# Side-chain swaps in a minibinder against an RlpA family protein

The target is a septal ring lytic transglycosylase RlpA family protein from Hyphomicrobiales.

Target sequence: MIKASFYESGHRTASGEAFDPNGFTAASRTLPFGARLHLKNPKTGQSVTVRVNDRGPFVRGRSLDLARGAAAALGMIGRGVATLEVARLD

Starting binder sequence: DVDEEDGRLALEHLFNMYKIKEPNITYLEFINRFIKDDKKLMKLMEEKGVRNLTEEEKKELFVQIKKVMRKERKKLQ

Backbone model:
Amino acid sequence: MIKASFYESGHRTASGEAFDPNGFTAASRTLPFGARLHLKNPKTGQSVTVRVNDRGPFVRGRSLDLARGAAAALGMIGRGVATLEVARLD
Amino acid sequence: DVDEEDGRLALEHLFNMYKIKEPNITYLEFINRFIKDDKKLMKLMEEKGVRNLTEEEKKELFVQIKKVMRKERKKLQ
Repeated sequence: MIKASFYESGHRTASGEAFDPNGFTAASRTLPFGARLHLKNPKTGQSVTVRVNDRGPFVRGRSLDLARGAAAALGMIGRGVATLEVARLD
Repeated sequence: DVDEEDGRLALEHLFNMYKIKEPNITYLEFINRFIKDDKKLMKLMEEKGVRNLTEEEKKELFVQIKKVMRKERKKLQ
């Protein structure tokens, strides 16, 4: 289980891509760019797969920042944060 | 709390983002450019994806980044 928030602004991700707020991507302090994660929100039962293409959040207590599109698909927009089940696919 | 490891990872991120526009800058040069100008460093943090932090968390992270910069400068000089 990990704690996540989301973001919807930015120009370029740390991997060099243009940021797409509607995409299915994530920021992580440590996971390699291109890592794929299966995320499940146990409160909503919703699941998505995201690809790591950015860095942060730089604070203890949160492990991922999601692009808004992924957060919407997980049903977490209203609260802004969620505790998610996570599995690395690759 | 924000610890020294958070500061180290953030500093590495800022350096890598800065290198996009200035690919030949060394780590020591980057540190020297920002270590004595708090406003310039804070602006860089805001522009380069230090996000979703409270004002207290930003302040703590800033302190840790400066601490790491001082340690790295001593090693590299």

All structures and binding effects described here are computed predictions, not laboratory measurements.

Mutant 1. The binder swap D1M is predicted to boost binding over the starting design. In the binder's N-terminal loop, D1 only grazes target R60, whereas M1 forms a backbone-to-backbone hydrogen bond with it. Since that bond uses no side-chain atoms, methionine probably helps indirectly, by letting the terminus settle against the target. This mutant becomes the incumbent, the best design so far and the basis for further swaps.

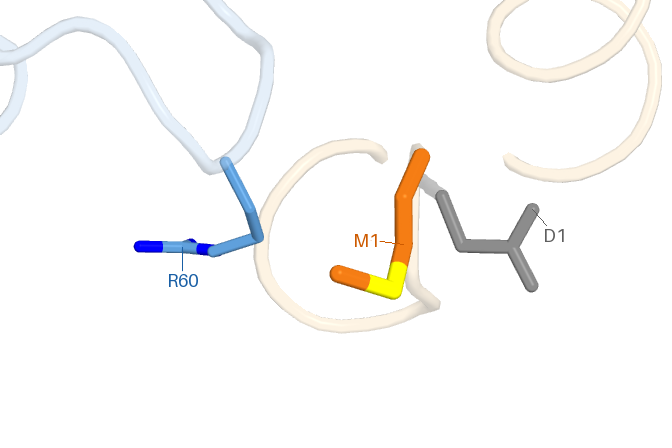
D1M beside target R60, with the old side chain in gray, the new one in orange and the target in blue. Here and below, any dashes link polar atoms that lie close in one sampled model; some don't hold up in repeat predictions, and the text doesn't count them.

Mutant 2. With E5Y/N52Q, predicted binding is much weaker, and no reliable complex emerges. Binder E5, in helix 1, has only marginal contact with target R60. Binder N52, in a loop, hydrogen-bonds to target S5, D65 and the backbone of F6, while its own backbone bonds to target R62. Glutamine's extra methylene could put the amide out of register with these partners, although the tyrosine may also contribute. Neither swap is kept.

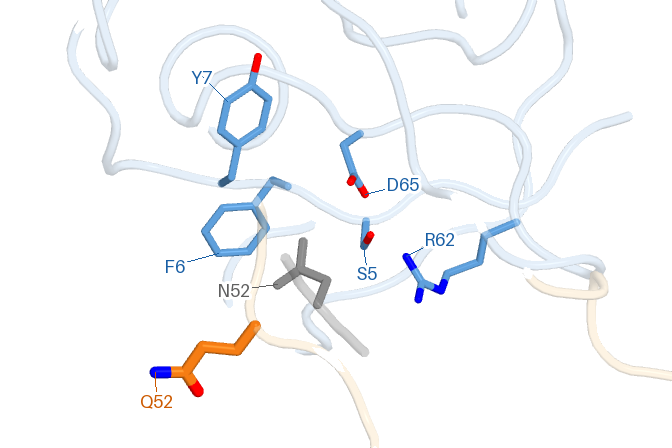
N52Q laid onto the earlier design's pose, with target S5, F6, Y7, R62 and D65.

Mutant 3. E57L is expected to reduce affinity sharply. In the incumbent, E57 in binder helix 4 rests against target V59, but the mutant cannot be placed on the target with confidence. Leucine would seem a good partner for valine, so this contact does not explain the loss. Glutamate stays.

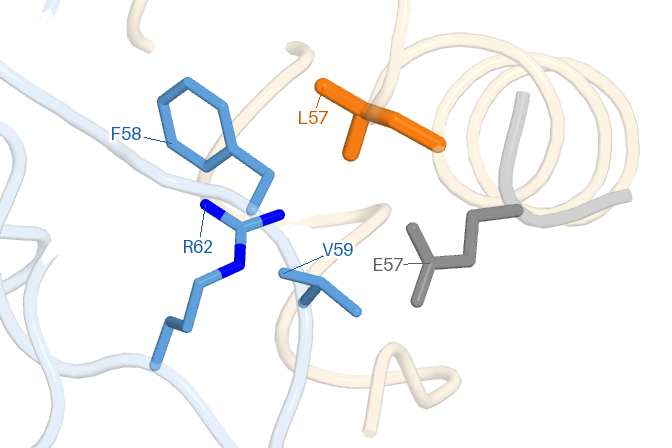
E57L overlaid on the earlier design's pose, near target F58, V59 and R62.

Mutant 4. D6S/A10G leaves predicted binding essentially unchanged. In binder helix 1, D6 lies against target F58 and V59 and forms a salt bridge with R60, while S6 retains only the F58 contact. Binder A10 also sits against target F58, which G10 scarcely reaches. The pair's neutrality suggests that the salt bridge adds little overall, though the swaps could offset each other. The incumbent stands.

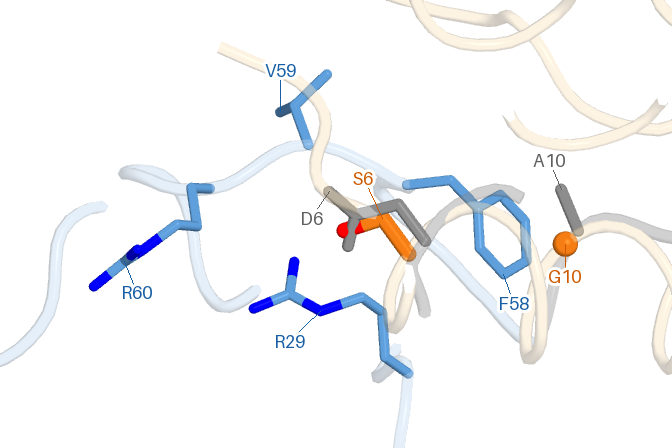
D6S/A10G with target R29, F58, V59 and R60.

Mutant 5. H13W is predicted to weaken binding greatly. H13, in binder helix 1, fits against target R55 and F58, whereas the tryptophan mutant has no dependable binding mode. The larger indole may not fit the space that the imidazole occupies, and the swap is dropped.

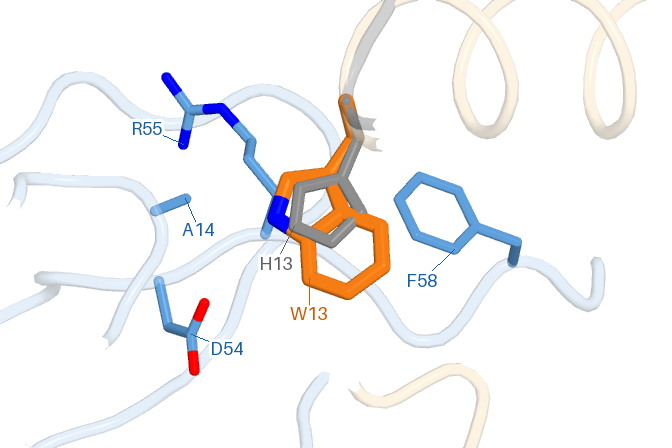
H13W among target A14, D54, R55 and F58.

Mutant 6. Predicted binding is weaker with R51E. From a binder loop, R51 lies against target Y7, forms salt bridges with D54 and D65, and hydrogen-bonds to the backbone of R55. The mutant's position on the target is uncertain. Glutamate would bring a negative charge to these aspartates, plausibly replacing attraction with repulsion, and arginine is retained.

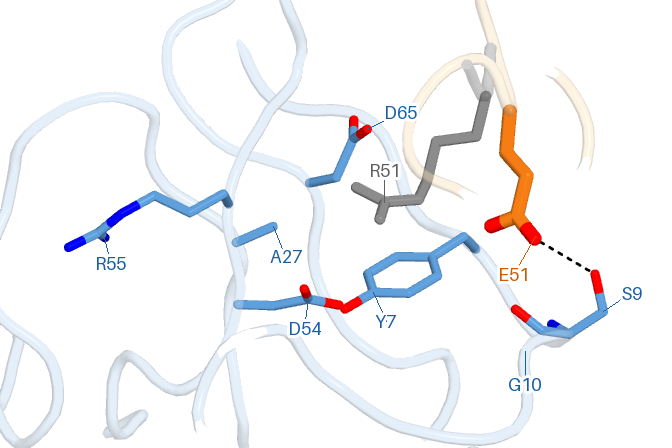
R51E with nearby target residues, including Y7, D54, R55 and D65.

Mutant 7. M1W/A10Y is predicted to diminish binding severely and gives no credible docked structure. In the incumbent, binder M1 makes the backbone bond to target R60, and binder A10 sits close against target F58. A tyrosine in place of that small methyl group could push helix 1 away, but its effect cannot be separated from that of the terminal tryptophan. Both swaps are discarded.

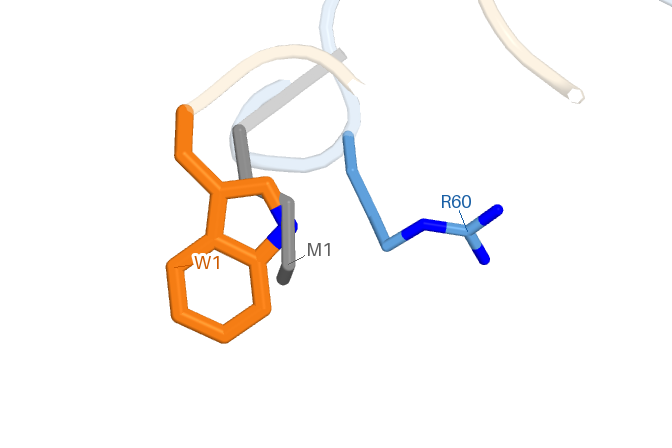
M1W next to target R60.

Mutant 8. I20V is expected to have little effect on affinity. Neither isoleucine nor valine holds a lasting target contact from this position in binder helix 1. Elsewhere, binder D6 gains a salt bridge with target R29 and a hydrogen bond to the backbone of R60, while binder M17 loses contact with target T13. These shifts bring no net predicted benefit, and I20 stays.

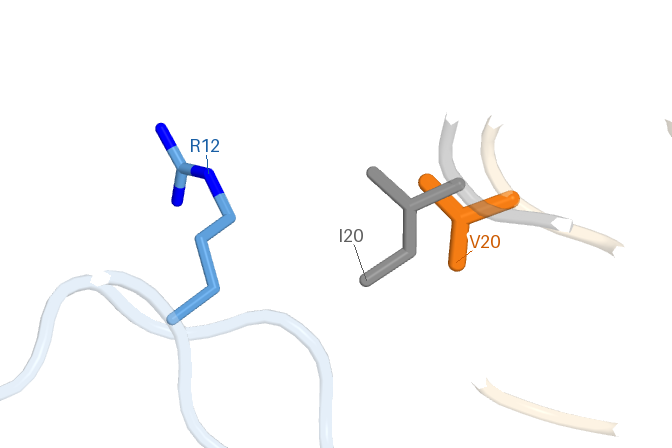
I20V near target R12.

Mutant 9. L9I is predicted to weaken binding. Both side chains reach from binder helix 1 to target R29 and F58, so the contacts alone do not account for the difference. Isoleucine branches closer to the backbone and may fit this surface, or the helix, less well. The incumbent keeps leucine.

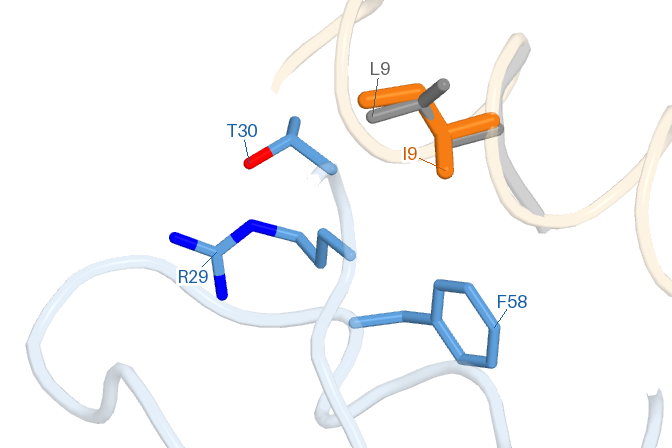
L9I with target R29, T30 and F58.

Mutant 10. For L9E/R51F, predicted binding is far weaker, with no well-defined placement of the binder. Glutamate would put a charge where binder L9 offers a nonpolar surface to target R29 and F58. Phenylalanine cannot reproduce the salt bridges from binder R51 to target D54 and D65. Other single swaps at both positions are already unfavorable, so either change could be responsible, and neither is carried forward.

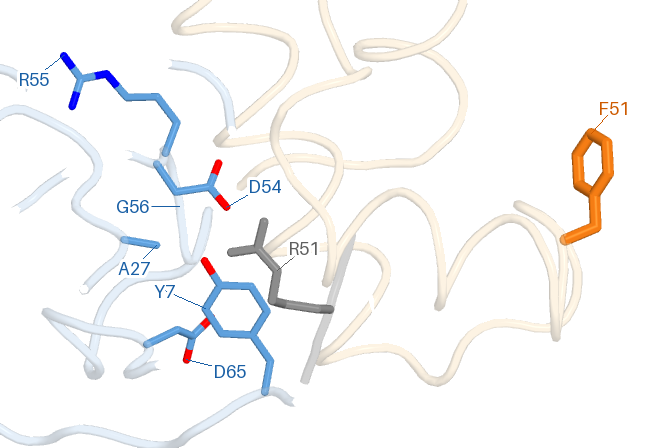
R51F placed on the earlier design's pose, with target Y7, D54, R55 and D65.

Mutant 11. H13Q is expected to reduce affinity substantially, and the modelled complex is again unreliable. Glutamine is near histidine in size and can form hydrogen bonds, but it has no ring to lay against target R55 and F58. Together with H13W, this suggests that the site needs a compact ring, not simply polarity or aromatic bulk. Binder H13 remains.

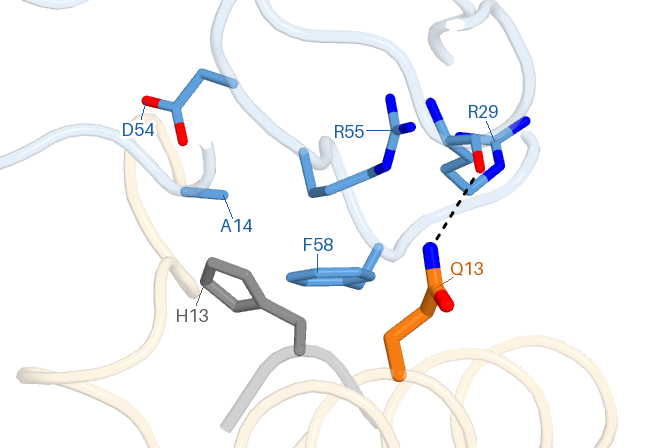
H13Q among target A14, R29, D54, R55 and F58.

Mutant 12. D6V is predicted to strengthen binding markedly. Binder D6 touches target F58 and V59 and pairs with the charge of R60, whereas V6 nestles against target R29, F58 and R60. A nonpolar group probably suits the phenyl ring and the aliphatic stems of the arginines better than a carboxylate, which is costly to strip of water. This reading also fits mutant 4, where serine removes the charge without adding nonpolar surface. The D6V mutant is the new incumbent.

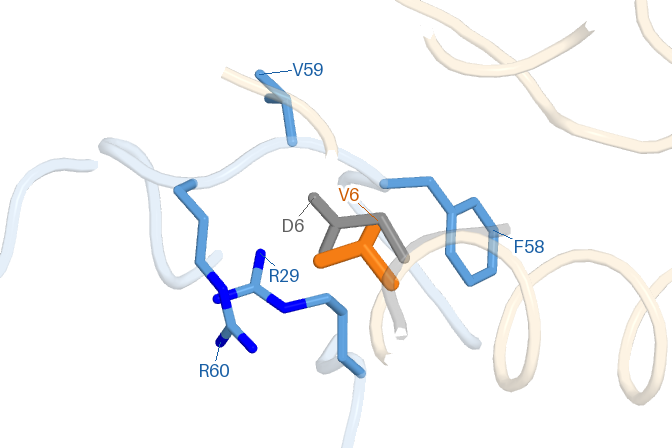
D6V with target R29, F58, V59 and R60.

Mutant 13. M1K/I20M is expected to enhance affinity. Binder K1 preserves the backbone bond to target R60 and adds contact with V59, presumably through its hydrocarbon stem. Binder M20 reaches target A14, where I20 has no persistent partner. Longer reach may help at both ends of this binder segment, but neither swap is tested alone. Both pass into the incumbent.

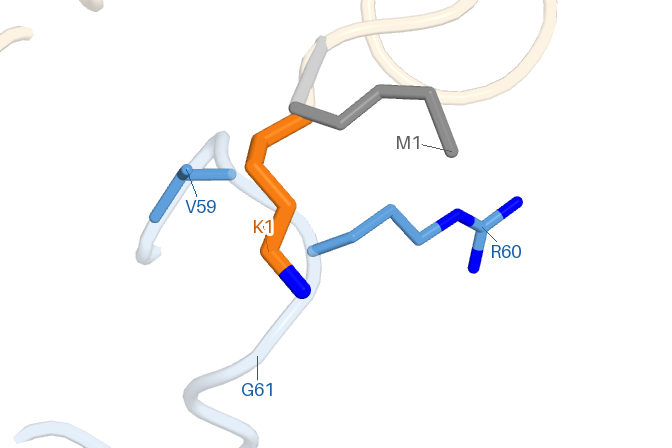
M1K beside target V59, R60 and G61.

Mutant 14. L53F is predicted to diminish binding. In the binder loop, L53 contacts target V59, and F53 contacts both V59 and F58. The backbone of binder R51 also gains a hydrogen bond to target R62. The added contacts do not explain the decline, though the ring may strain the loop that carries binder R51 and N52. Leucine is kept.

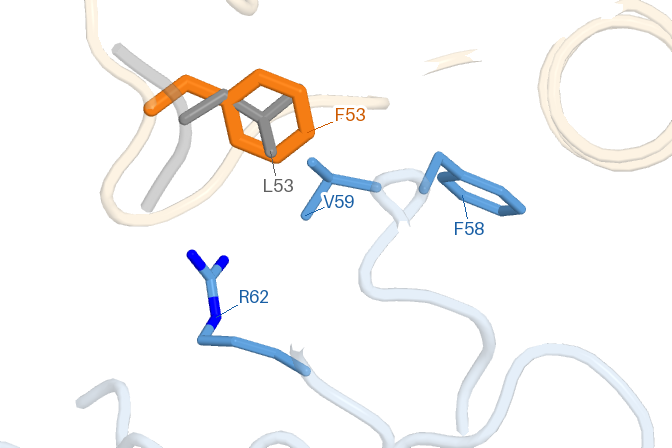
L53F with target F58, V59 and R62.

Mutant 15. With L53W, predicted binding is much weaker. The fit of binder L53 against target V59 gives way to a complex too uncertain to interpret. The penalty grows from phenylalanine to tryptophan, which points to limited room at this position. The incumbent is unchanged.

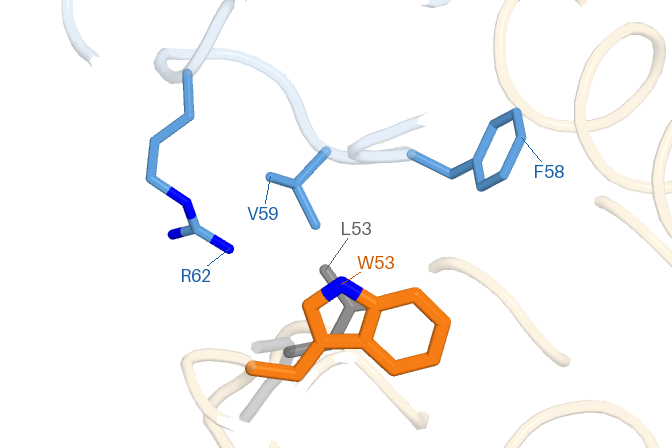
L53W with target F58, V59 and R62.

Mutant 16. R51E, now made in the incumbent from mutant 13, is predicted to weaken binding drastically. Binder R51 lies against target Y7 and D65, forms salt bridges with D54 and D65, and bonds to the backbone of R55. E51 replaces all of this with a hydrogen bond to target S9. Binder N52 also loses its bond to target S5, while binder M20 gains contact with target G16. As in mutant 6, this acidic site appears to need a positive charge, and the swap is rejected.

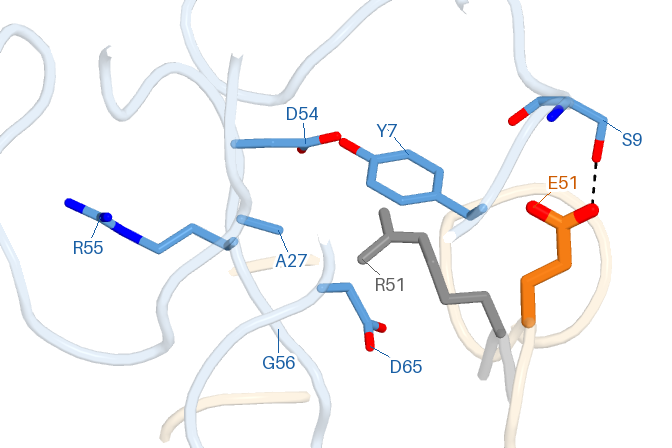
R51E with surrounding target residues, including Y7, S9, D54, R55 and D65.

Mutant 17. V6I makes no appreciable difference to predicted binding. Binder I6 keeps valine's contacts with target R29, F58 and R60 and also reaches V59. Either branched nonpolar side chain seems to serve here, and the incumbent retains valine.

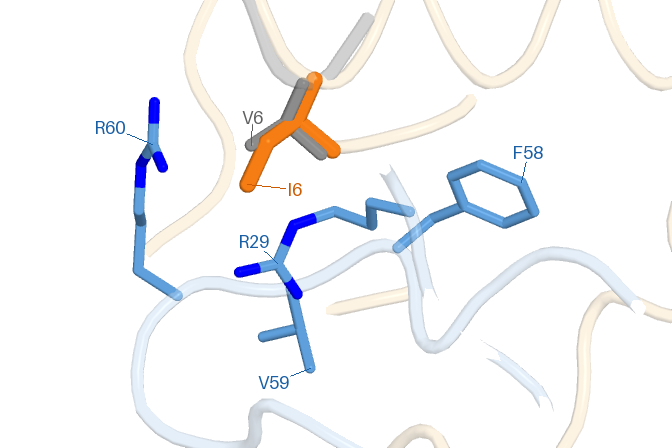
V6I with target R29, F58, V59 and R60.

The best design overall is mutant 13, which differs from the start by D1K/D6V/I20M. Its interface is modelled with confidence, and its predicted binding is far stronger than that of the starting design.

Final binder sequence: KVDEEVGRLALEHLFNMYKMKEPNITYLEFINRFIKDDKKLMKLMEEKGVRNLTEEEKKELFVQIKKVMRKERKKLQ

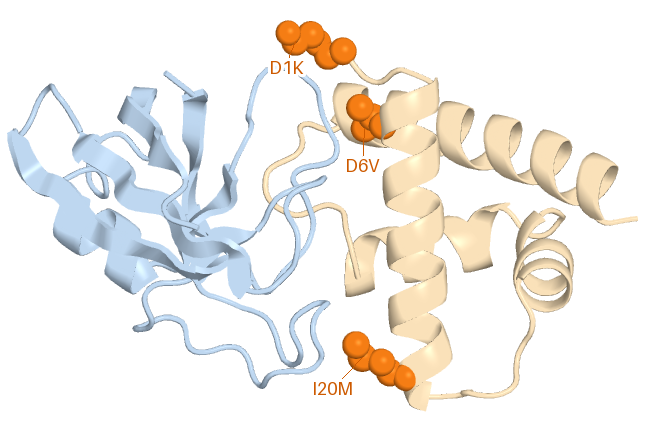
The final complex, with the target in pale blue, the binder in pale orange and the side chains that differ from the start as orange spheres.

The predictions favor a binder that surrounds the target's F58–V59 loop with closely fitted, mostly nonpolar side chains. On binder helix 1, this means valine or isoleucine at position 6, leucine rather than isoleucine at 9, and histidine at 13, with the small A10 also facing target F58. Binder L53 and E57 meet target V59, and binder L61 meets target F58. At the edges, the favored design combines K1, bonded through its backbone to target R60, with M20, which joins binder M17 against target A14.

The target's acidic site at D54 and D65 favors arginine at binder position 51. Beside it, the hydrogen bonds of binder N52 appear worth preserving, although that position is changed only in a double mutant. The models disfavor a negative charge at binder position 51, aromatic bulk at 53, tryptophan or glutamine at 13, and leucine at 57. Additional contacts alone do not ensure stronger predicted binding, and the largest predicted gain comes from exchanging a salt-bridging aspartate for a small nonpolar side chain beside target F58.